The target was an ABC transporter from Bacillaceae, possibly a single domain of it.

Target sequence: MKPLHEVFHNWQEKLDQDEWYFGHFFEEITTSMTSEEAFQYIPVVIQELVKLRNGFLIGEMVDFLHAVYEVANTTEIHPVLIQEKENLEGIIRKFWDEYSQQAFSEFKKSLRWK

Starting minibinder: MRRRSLASYLGEGITEEIVDEWANGAARVTAMMPPEEAERFLRREAAVLRASPDPEVRALADILDEAMPEVLARAETRREGRRAAYEAPKHQ

Predicted structure:
Amino acid sequence: MKPLHEVFHNWQEKLDQDEWYFGHFFEEITTSMTSEEAFQYIPVVIQELVKLRNGFLIGEMVDFLHAVYEVANTTEIHPVLIQEKENLEGIIRKFWDEYSQQAFSEFKKSLRWK
Amino acid sequence: MRRRSLASYLGEGITEEIVDEWANGAARVTAMMPPEEAERFLRREAAVLRASPDPEVRALADILDEAMPEVLARAETRREGRRAAYEAPKHQ
Repeated sequence: MKPLHEVFHNWQEKLDQDEWYFGHFFEEITTSMTSEEAFQYIPVVIQELVKLRNGFLIGEMVDFLHAVYEVANTTEIHPVLIQEKENLEGIIRKFWDEYSQQAFSEFKKSLRWK
Repeated sequence: MRRRSLASYLGEGITEEIVDEWANGAARVTAMMPPEEAERFLRREAAVLRASPDPEVRALADILDEAMPEVLARAETRREGRRAAYEAPKHQ
């Protein structure tokens, strides 16, 4: 399994050459996960997400978090997500982008998370 | 890529609101792939529903077929929004 942080290596060049770069990268990670593995992977995604300072990348990683949660097949709110909620809302607000705001709103709705 | 099935909502009842929620999720997933792959993905989902031994699940295939044009349109709208976000000025 590729380290998640590798998705960001030369990402603009890769995306310019392949519009579907993020979709392919993320699918390779999730395709072989069990539901248990996906739930345990949520902290890994959050760790990378809170480092981001770009609205587009935040939106992509929120959509990836959403995809990992669908593999986990649960509405249980992971403790790390509770711990980092204010941080996540802070970076989304600071690096405001309609794309990332919409992605995060949809993610919260899917978990019925206030 | 996995995605919550329309059949997973049967216990709640299949309302317009549930179909809309499902369609938004389907659009999110299919926006990450080329449009022709998105259409094949949705047609495979419908085929899985249609093959079920459960008549309530089989009936959902017709609901999915009816919703498919809207899902594909929403997916294209999401692709456009993602492209616009990529082109927007960045702080770094």

All the structures and binding effects that follow were predicted from computer models, and none was measured.

The first trial was Glu21→Asp, in the binder's second helix, where the glutamate formed a salt bridge with target Arg112. When this swap was made, predicted binding stayed put. The shorter aspartate held no steady contact, suggesting that the bridge mattered little. Glu21 stayed.

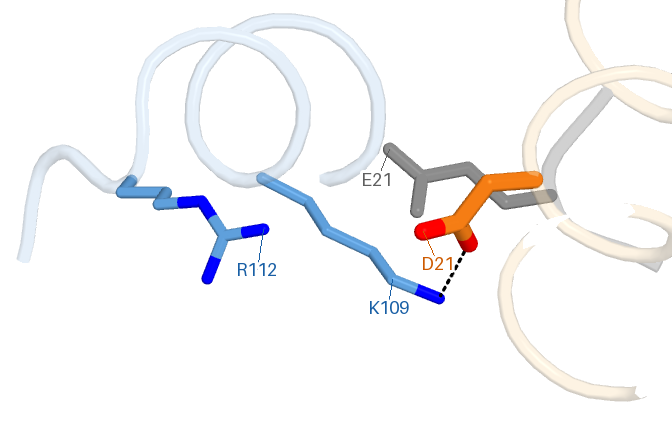
Glu21→Asp near target Lys109 and Arg112, with the old side chain gray, the new one orange and target residues blue. The close-ups each come from a single predicted structure, whose polar contacts are dashed; the text counts only contacts that most of the models share.

Next came Pro89→Ile, in the fourth helix, where the proline had no lasting hold on the target. Versus the starting design, this variant was predicted to bind better, and it became the best design so far. Isoleucine settled against target Trp11 and Phe56. That hydrophobic contact may have helped, as may relieving the helix of a proline.

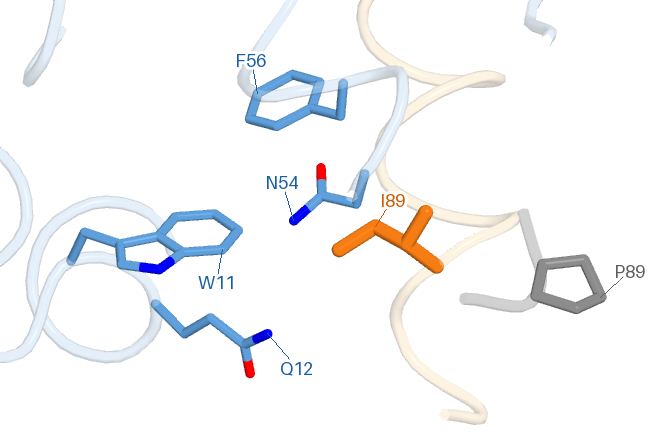
Pro89→Ile beside target Trp11 and Phe56.

The third trial changed the binder by Met32→Arg and Ala85→Ile. The methionine, in the second helix, lay against target Phe22 and Gly23, and the alanine, in the fourth, against target Tyr99. What followed for predicted binding was no net effect, so neither was kept. Arg32 paired with target Glu60 and Asp63, while Ile85 still met Tyr99. Binder Arg82 lost its own bridge to Glu60, so the gains and losses perhaps cancelled.

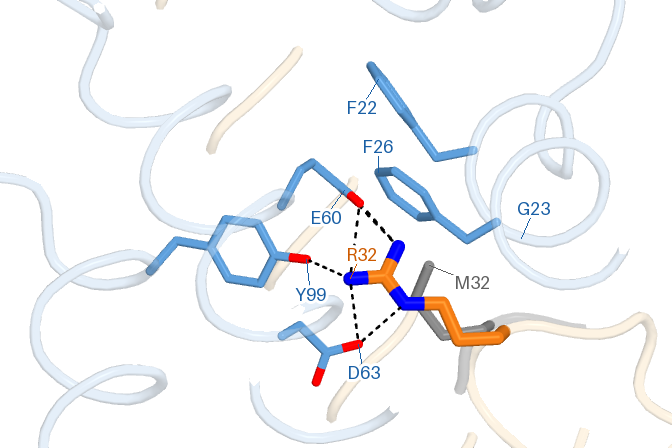
Met32→Arg among target Phe22, Gly23, Glu60 and Asp63.

Ile63→Phe and Glu80→Ala altered fourth-helix positions without stable target contacts. The variant was expected to keep the affinity of the best design so far, and was set aside. Neither new side chain engaged the target, which probably explained the tie.

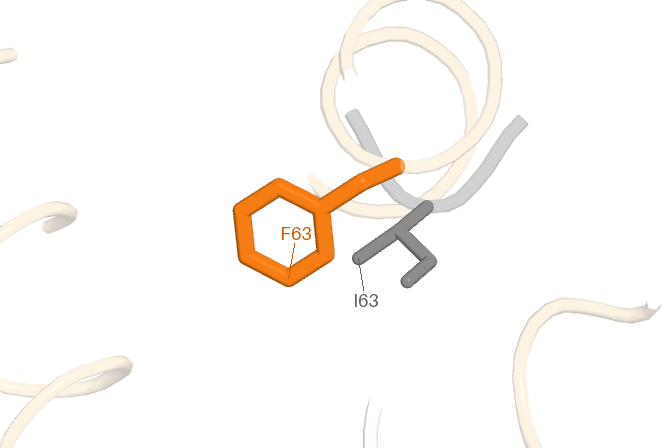
Ile63→Phe, with no target residue near enough to draw.

The fifth trial combined Arg2→Leu and Arg83→Glu. Arg2, in the binder's opening loop, touched target Val71 and hydrogen-bonded to the backbone of Met33, while binder Arg83 bridged to target Glu19. With these swaps, modelled binding held level, and both arginines stayed. Neither replacement found a steady partner, so those contacts looked dispensable.

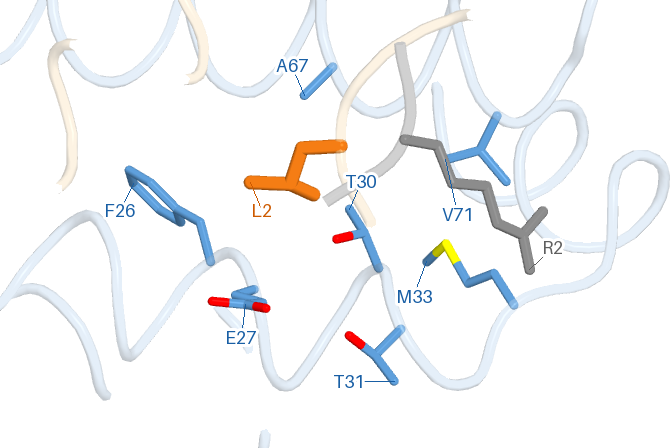
Arg2→Leu near target Met33 and Val71.

Then came Ala85→Asn and Ile89→Gln, replacing the alanine beside target Tyr99 and the isoleucine against target Trp11 and Phe56. Versus the best design so far, the pair was predicted to bind equally well, and was not adopted. Asn85 touched target Phe56 and hydrogen-bonded to Asp97, and Gln89 bonded to target Asn54. Polar contacts may have stood in for hydrophobic ones.

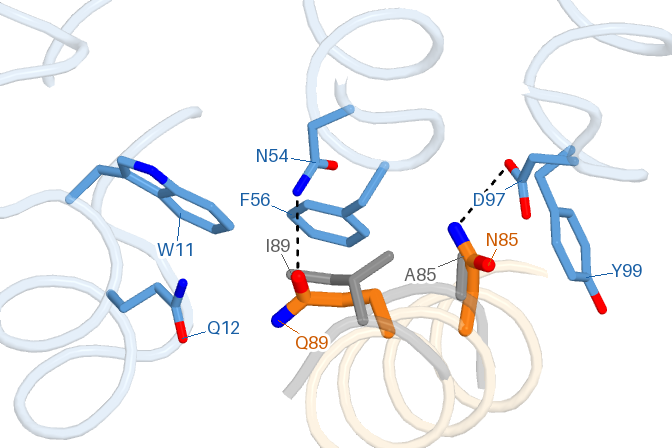
Ile89→Gln and Ala85→Asn with target Asn54, Phe56, Asp97 and Tyr99.

In the seventh trial, the binder was changed by Pro34→Ala, in a loop resting on target Trp20. The computed result was no net effect on binding, and the proline stayed. Alanine met the same tryptophan, so the proline ring seemed unnecessary for that contact.

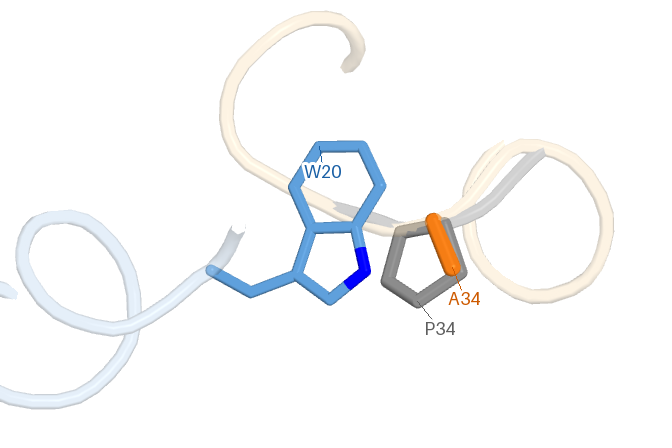
Pro34→Ala beside target Trp20.

Arg4→Lys and Ala85→Glu followed. The backbone of binder Arg4 hydrogen-bonded to target Glu70, and Ala85 leaned on target Tyr99. The variant was predicted to match the affinity of the best design so far, and was dropped. Lysine only grazed Glu70, and Glu85 sat near the like charges of target Asp97 and Glu98. A new bridge from binder Glu12 to target Arg112 may have offset any repulsion.

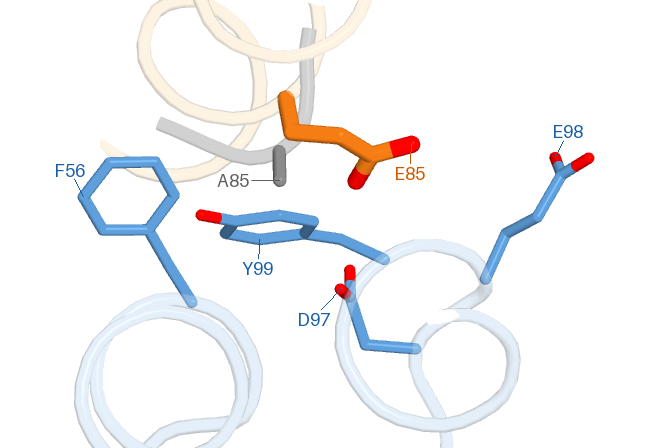
Ala85→Glu near target Asp97, Glu98 and Tyr99.

The ninth trial paired Arg28→Tyr with Ile89→Ser. From the second helix, Arg28 touched target Asp63, hydrogen-bonded to His66 and bridged to Glu70; binder Ile89 lay against target Trp11 and Phe56. When both swaps were made, predicted binding stayed about the same, and neither was kept. Tyr28 leaned on target Glu106, and Ser89 just brushed Phe56. This hinted that losing proline mattered more at position 89 than gaining bulk, though the tyrosine could have compensated.

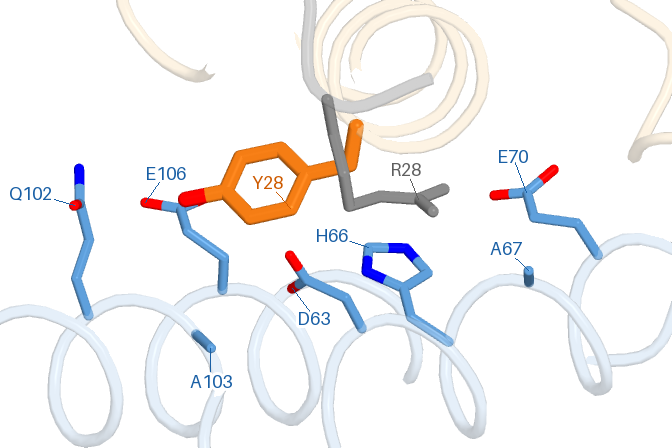
Arg28→Tyr among target Asp63, His66, Glu70 and Glu106.

Glu21→Trp and Ala31→Pro both fell in the second helix, where the old residues now only skimmed target Arg112 and Trp20, respectively. Versus the best design so far, this variant was predicted to bind worse, and was discarded. Trp21 found no regular partner, Pro31 pressed against target Asp63 and Tyr99, and the binder shifted, losing contacts along its opening loop. Proline may have distorted the helix, but the two swaps were not tested separately.

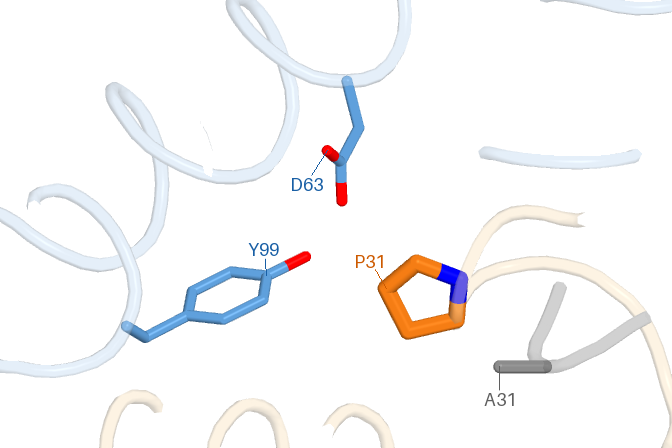
Ala31→Pro with target Asp63 and Tyr99.

The eleventh trial changed the binder by Arg79→Glu, at a fourth-helix position against target Trp20. No net effect on predicted binding followed, and arginine stayed. Glutamate touched the same ring, suggesting that this contact depended little on charge.

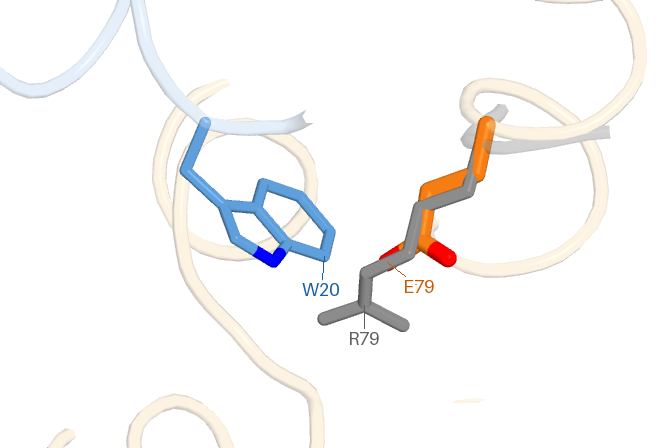
Arg79→Glu beside target Trp20.

Next were Arg3→Ile and Ala88→Arg. The loop arginine bridged to target Glu70, while the fourth-helix alanine had no settled contact. The variant was predicted to gain affinity, and both swaps were carried forward. Ile3 made no lasting contact, but Arg88 formed salt bridges with target Asp97 and Glu98. Matching that acidic patch with a positive charge was a plausible cause, although neither swap was tried alone.

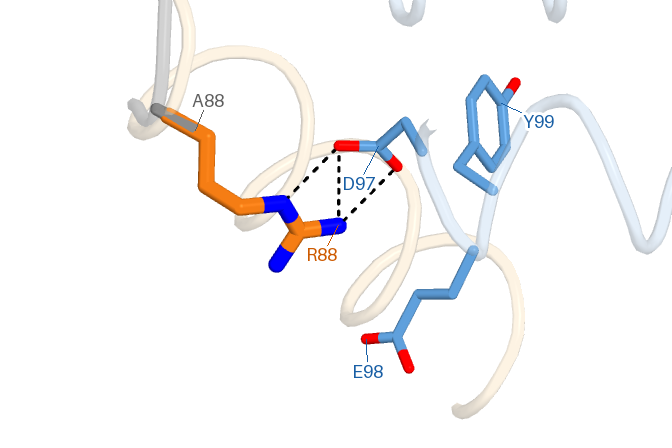
Ala88→Arg near target Asp97, Glu98 and Tyr99.

The thirteenth trial brought Arg28→Thr and Ala31→Ser. The arginine engaged target Asp63, His66 and Glu70, and the alanine lightly brushed target Trp20. With these swaps, predicted binding went up, and both were kept. Thr28 still lay against Asp63 and His66, without the bridge to Glu70, and Ser31 remained at the edge of Trp20. The binder's opening loop gained hydrogen bonds to target Thr30, Glu70 and Asn73. A smaller residue at 28 perhaps let the binder seat differently, but the gain belonged to the pair.

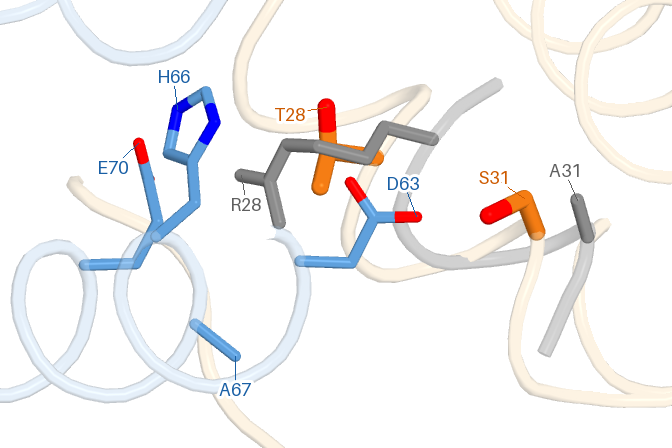
Arg28→Thr and Ala31→Ser with target Asp63, His66, Ala67 and Glu70.

Met1→Arg and Arg4→Thr altered that opening loop. The methionine rested on target Gly23, Phe26 and Glu27, and the arginine hydrogen-bonded to target Glu70 and Asn73. Versus the best design so far, the pair bound equally well in the model, and was left behind. Arg1 bridged to Glu27 and Thr4 hydrogen-bonded to Glu70, apparently an even trade for the contacts given up.

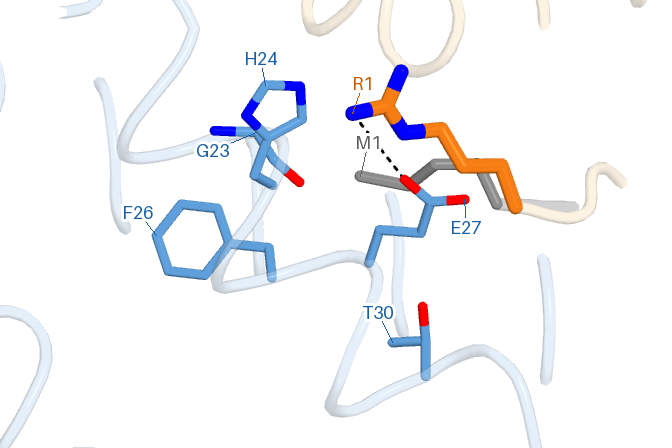
Met1→Arg near target Gly23, Phe26 and Glu27.

The binder was then changed by Gly11→Glu and Ile89→Leu. The first-helix glycine had no stable target contact, and the isoleucine met target Trp11 and Phe56. What followed was no net change in predicted binding, so neither was retained. Glu11 stayed unengaged, while leucine reached both aromatic residues and target Asn54, seemingly doing the same job as isoleucine.

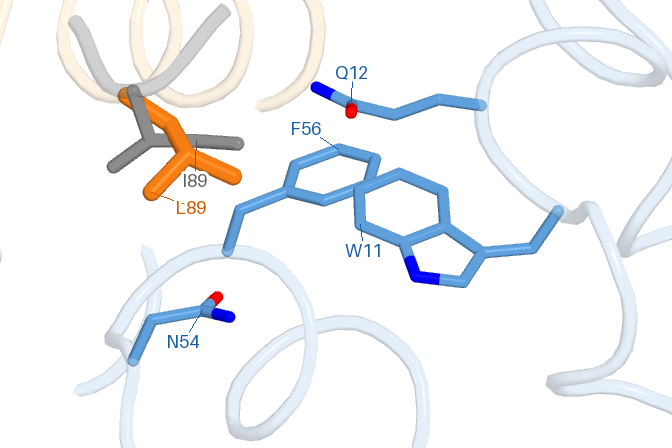
Ile89→Leu with target Trp11, Asn54 and Phe56.

The sixteenth trial was Arg82→His, in the fourth helix, where arginine bridged to target Glu60 and Asp63 and hydrogen-bonded to Tyr99. The variant was expected to keep the same affinity, and arginine stayed. Histidine nestled against target Phe56 and Tyr99 and hydrogen-bonded to Glu60, which may have made up for the salt bridges.

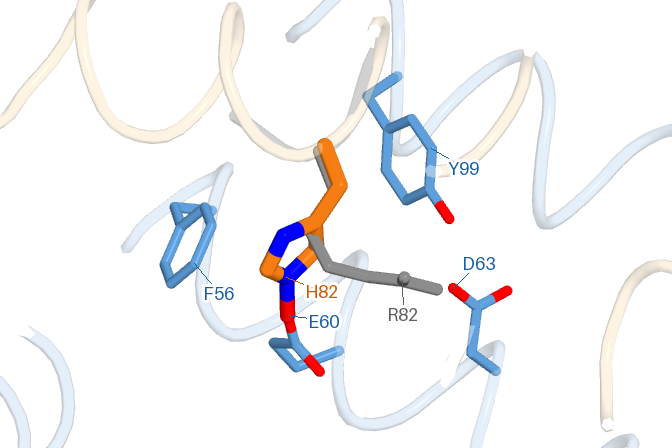
Arg82→His among target Phe56, Glu60, Asp63 and Tyr99.

Val48→Glu came together with Ile89→Leu. The third-helix valine had no steady partner on the target, and the isoleucine again lay against target Trp11 and Phe56. When these swaps were made, computed binding stayed put, and neither was taken up. Glu48 did not engage the target, and leucine again added target Asn54 to the aromatic contacts, apparently to little effect.

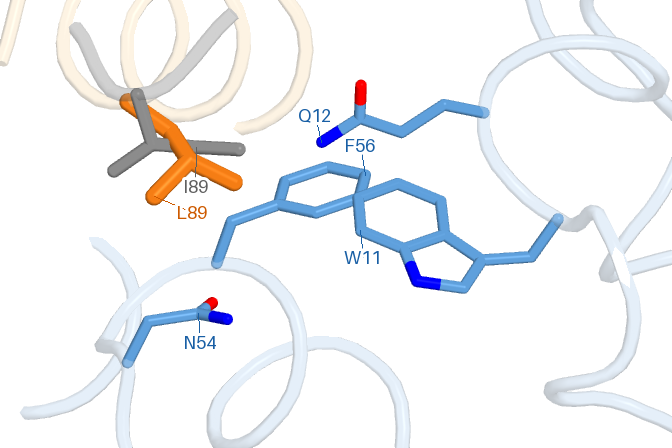
Ile89→Leu beside target Trp11, Gln12, Asn54 and Phe56.

The best design overall carried Arg3→Ile, Arg28→Thr, Ala31→Ser, Ala88→Arg and Pro89→Ile. It was predicted to bind far better than the start, with a confidently modelled interface.

Its sequence: MRIRSLASYLGEGITEEIVDEWANGAATVTSMMPPEEAERFLRREAAVLRASPDPEVRALADILDEAMPEVLARAETRREGRRAAYERIKHQ

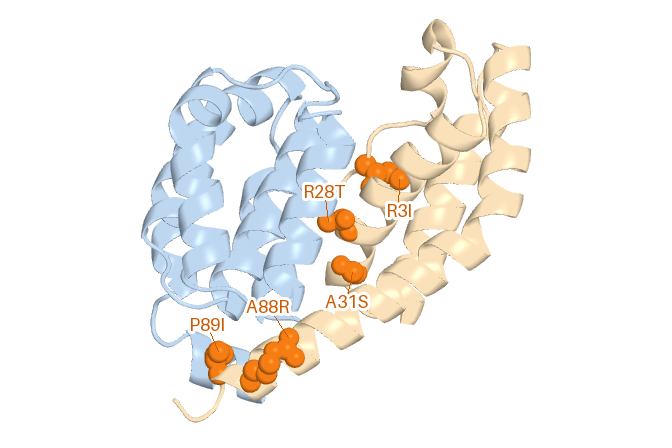
The whole final complex, with the target pale blue, the binder pale orange and side chains that differ from the start as orange spheres.

So what did this target want? The predictions favored a fourth helix that laid binder Ala85, Tyr86 and Ile89 across the aromatic surface of target Trp11, Phe56 and Tyr99, although Tyr86 was never varied. Replacing proline at 89 was the only gain isolated to one swap; leucine, glutamine and serine also held level there in paired swaps. Along the same helix, binder Arg78, Arg82 and Arg88 met the acids at target positions 60, 63 and 97. Arginine at 88 accompanied a gain, while histidine served equally at 82.

In the second helix, the predictions favored small polar Thr28 and Ser31 together, with the threonine against target Asp63 and His66. Binder positions 34 and 79, against target Trp20, tolerated change, as did the opening loop, and extra salt bridges did not reliably help. What the predictions argued against was proline in the contacting helices, clearly at binder position 89 and possibly at 31, where it came with tryptophan at 21.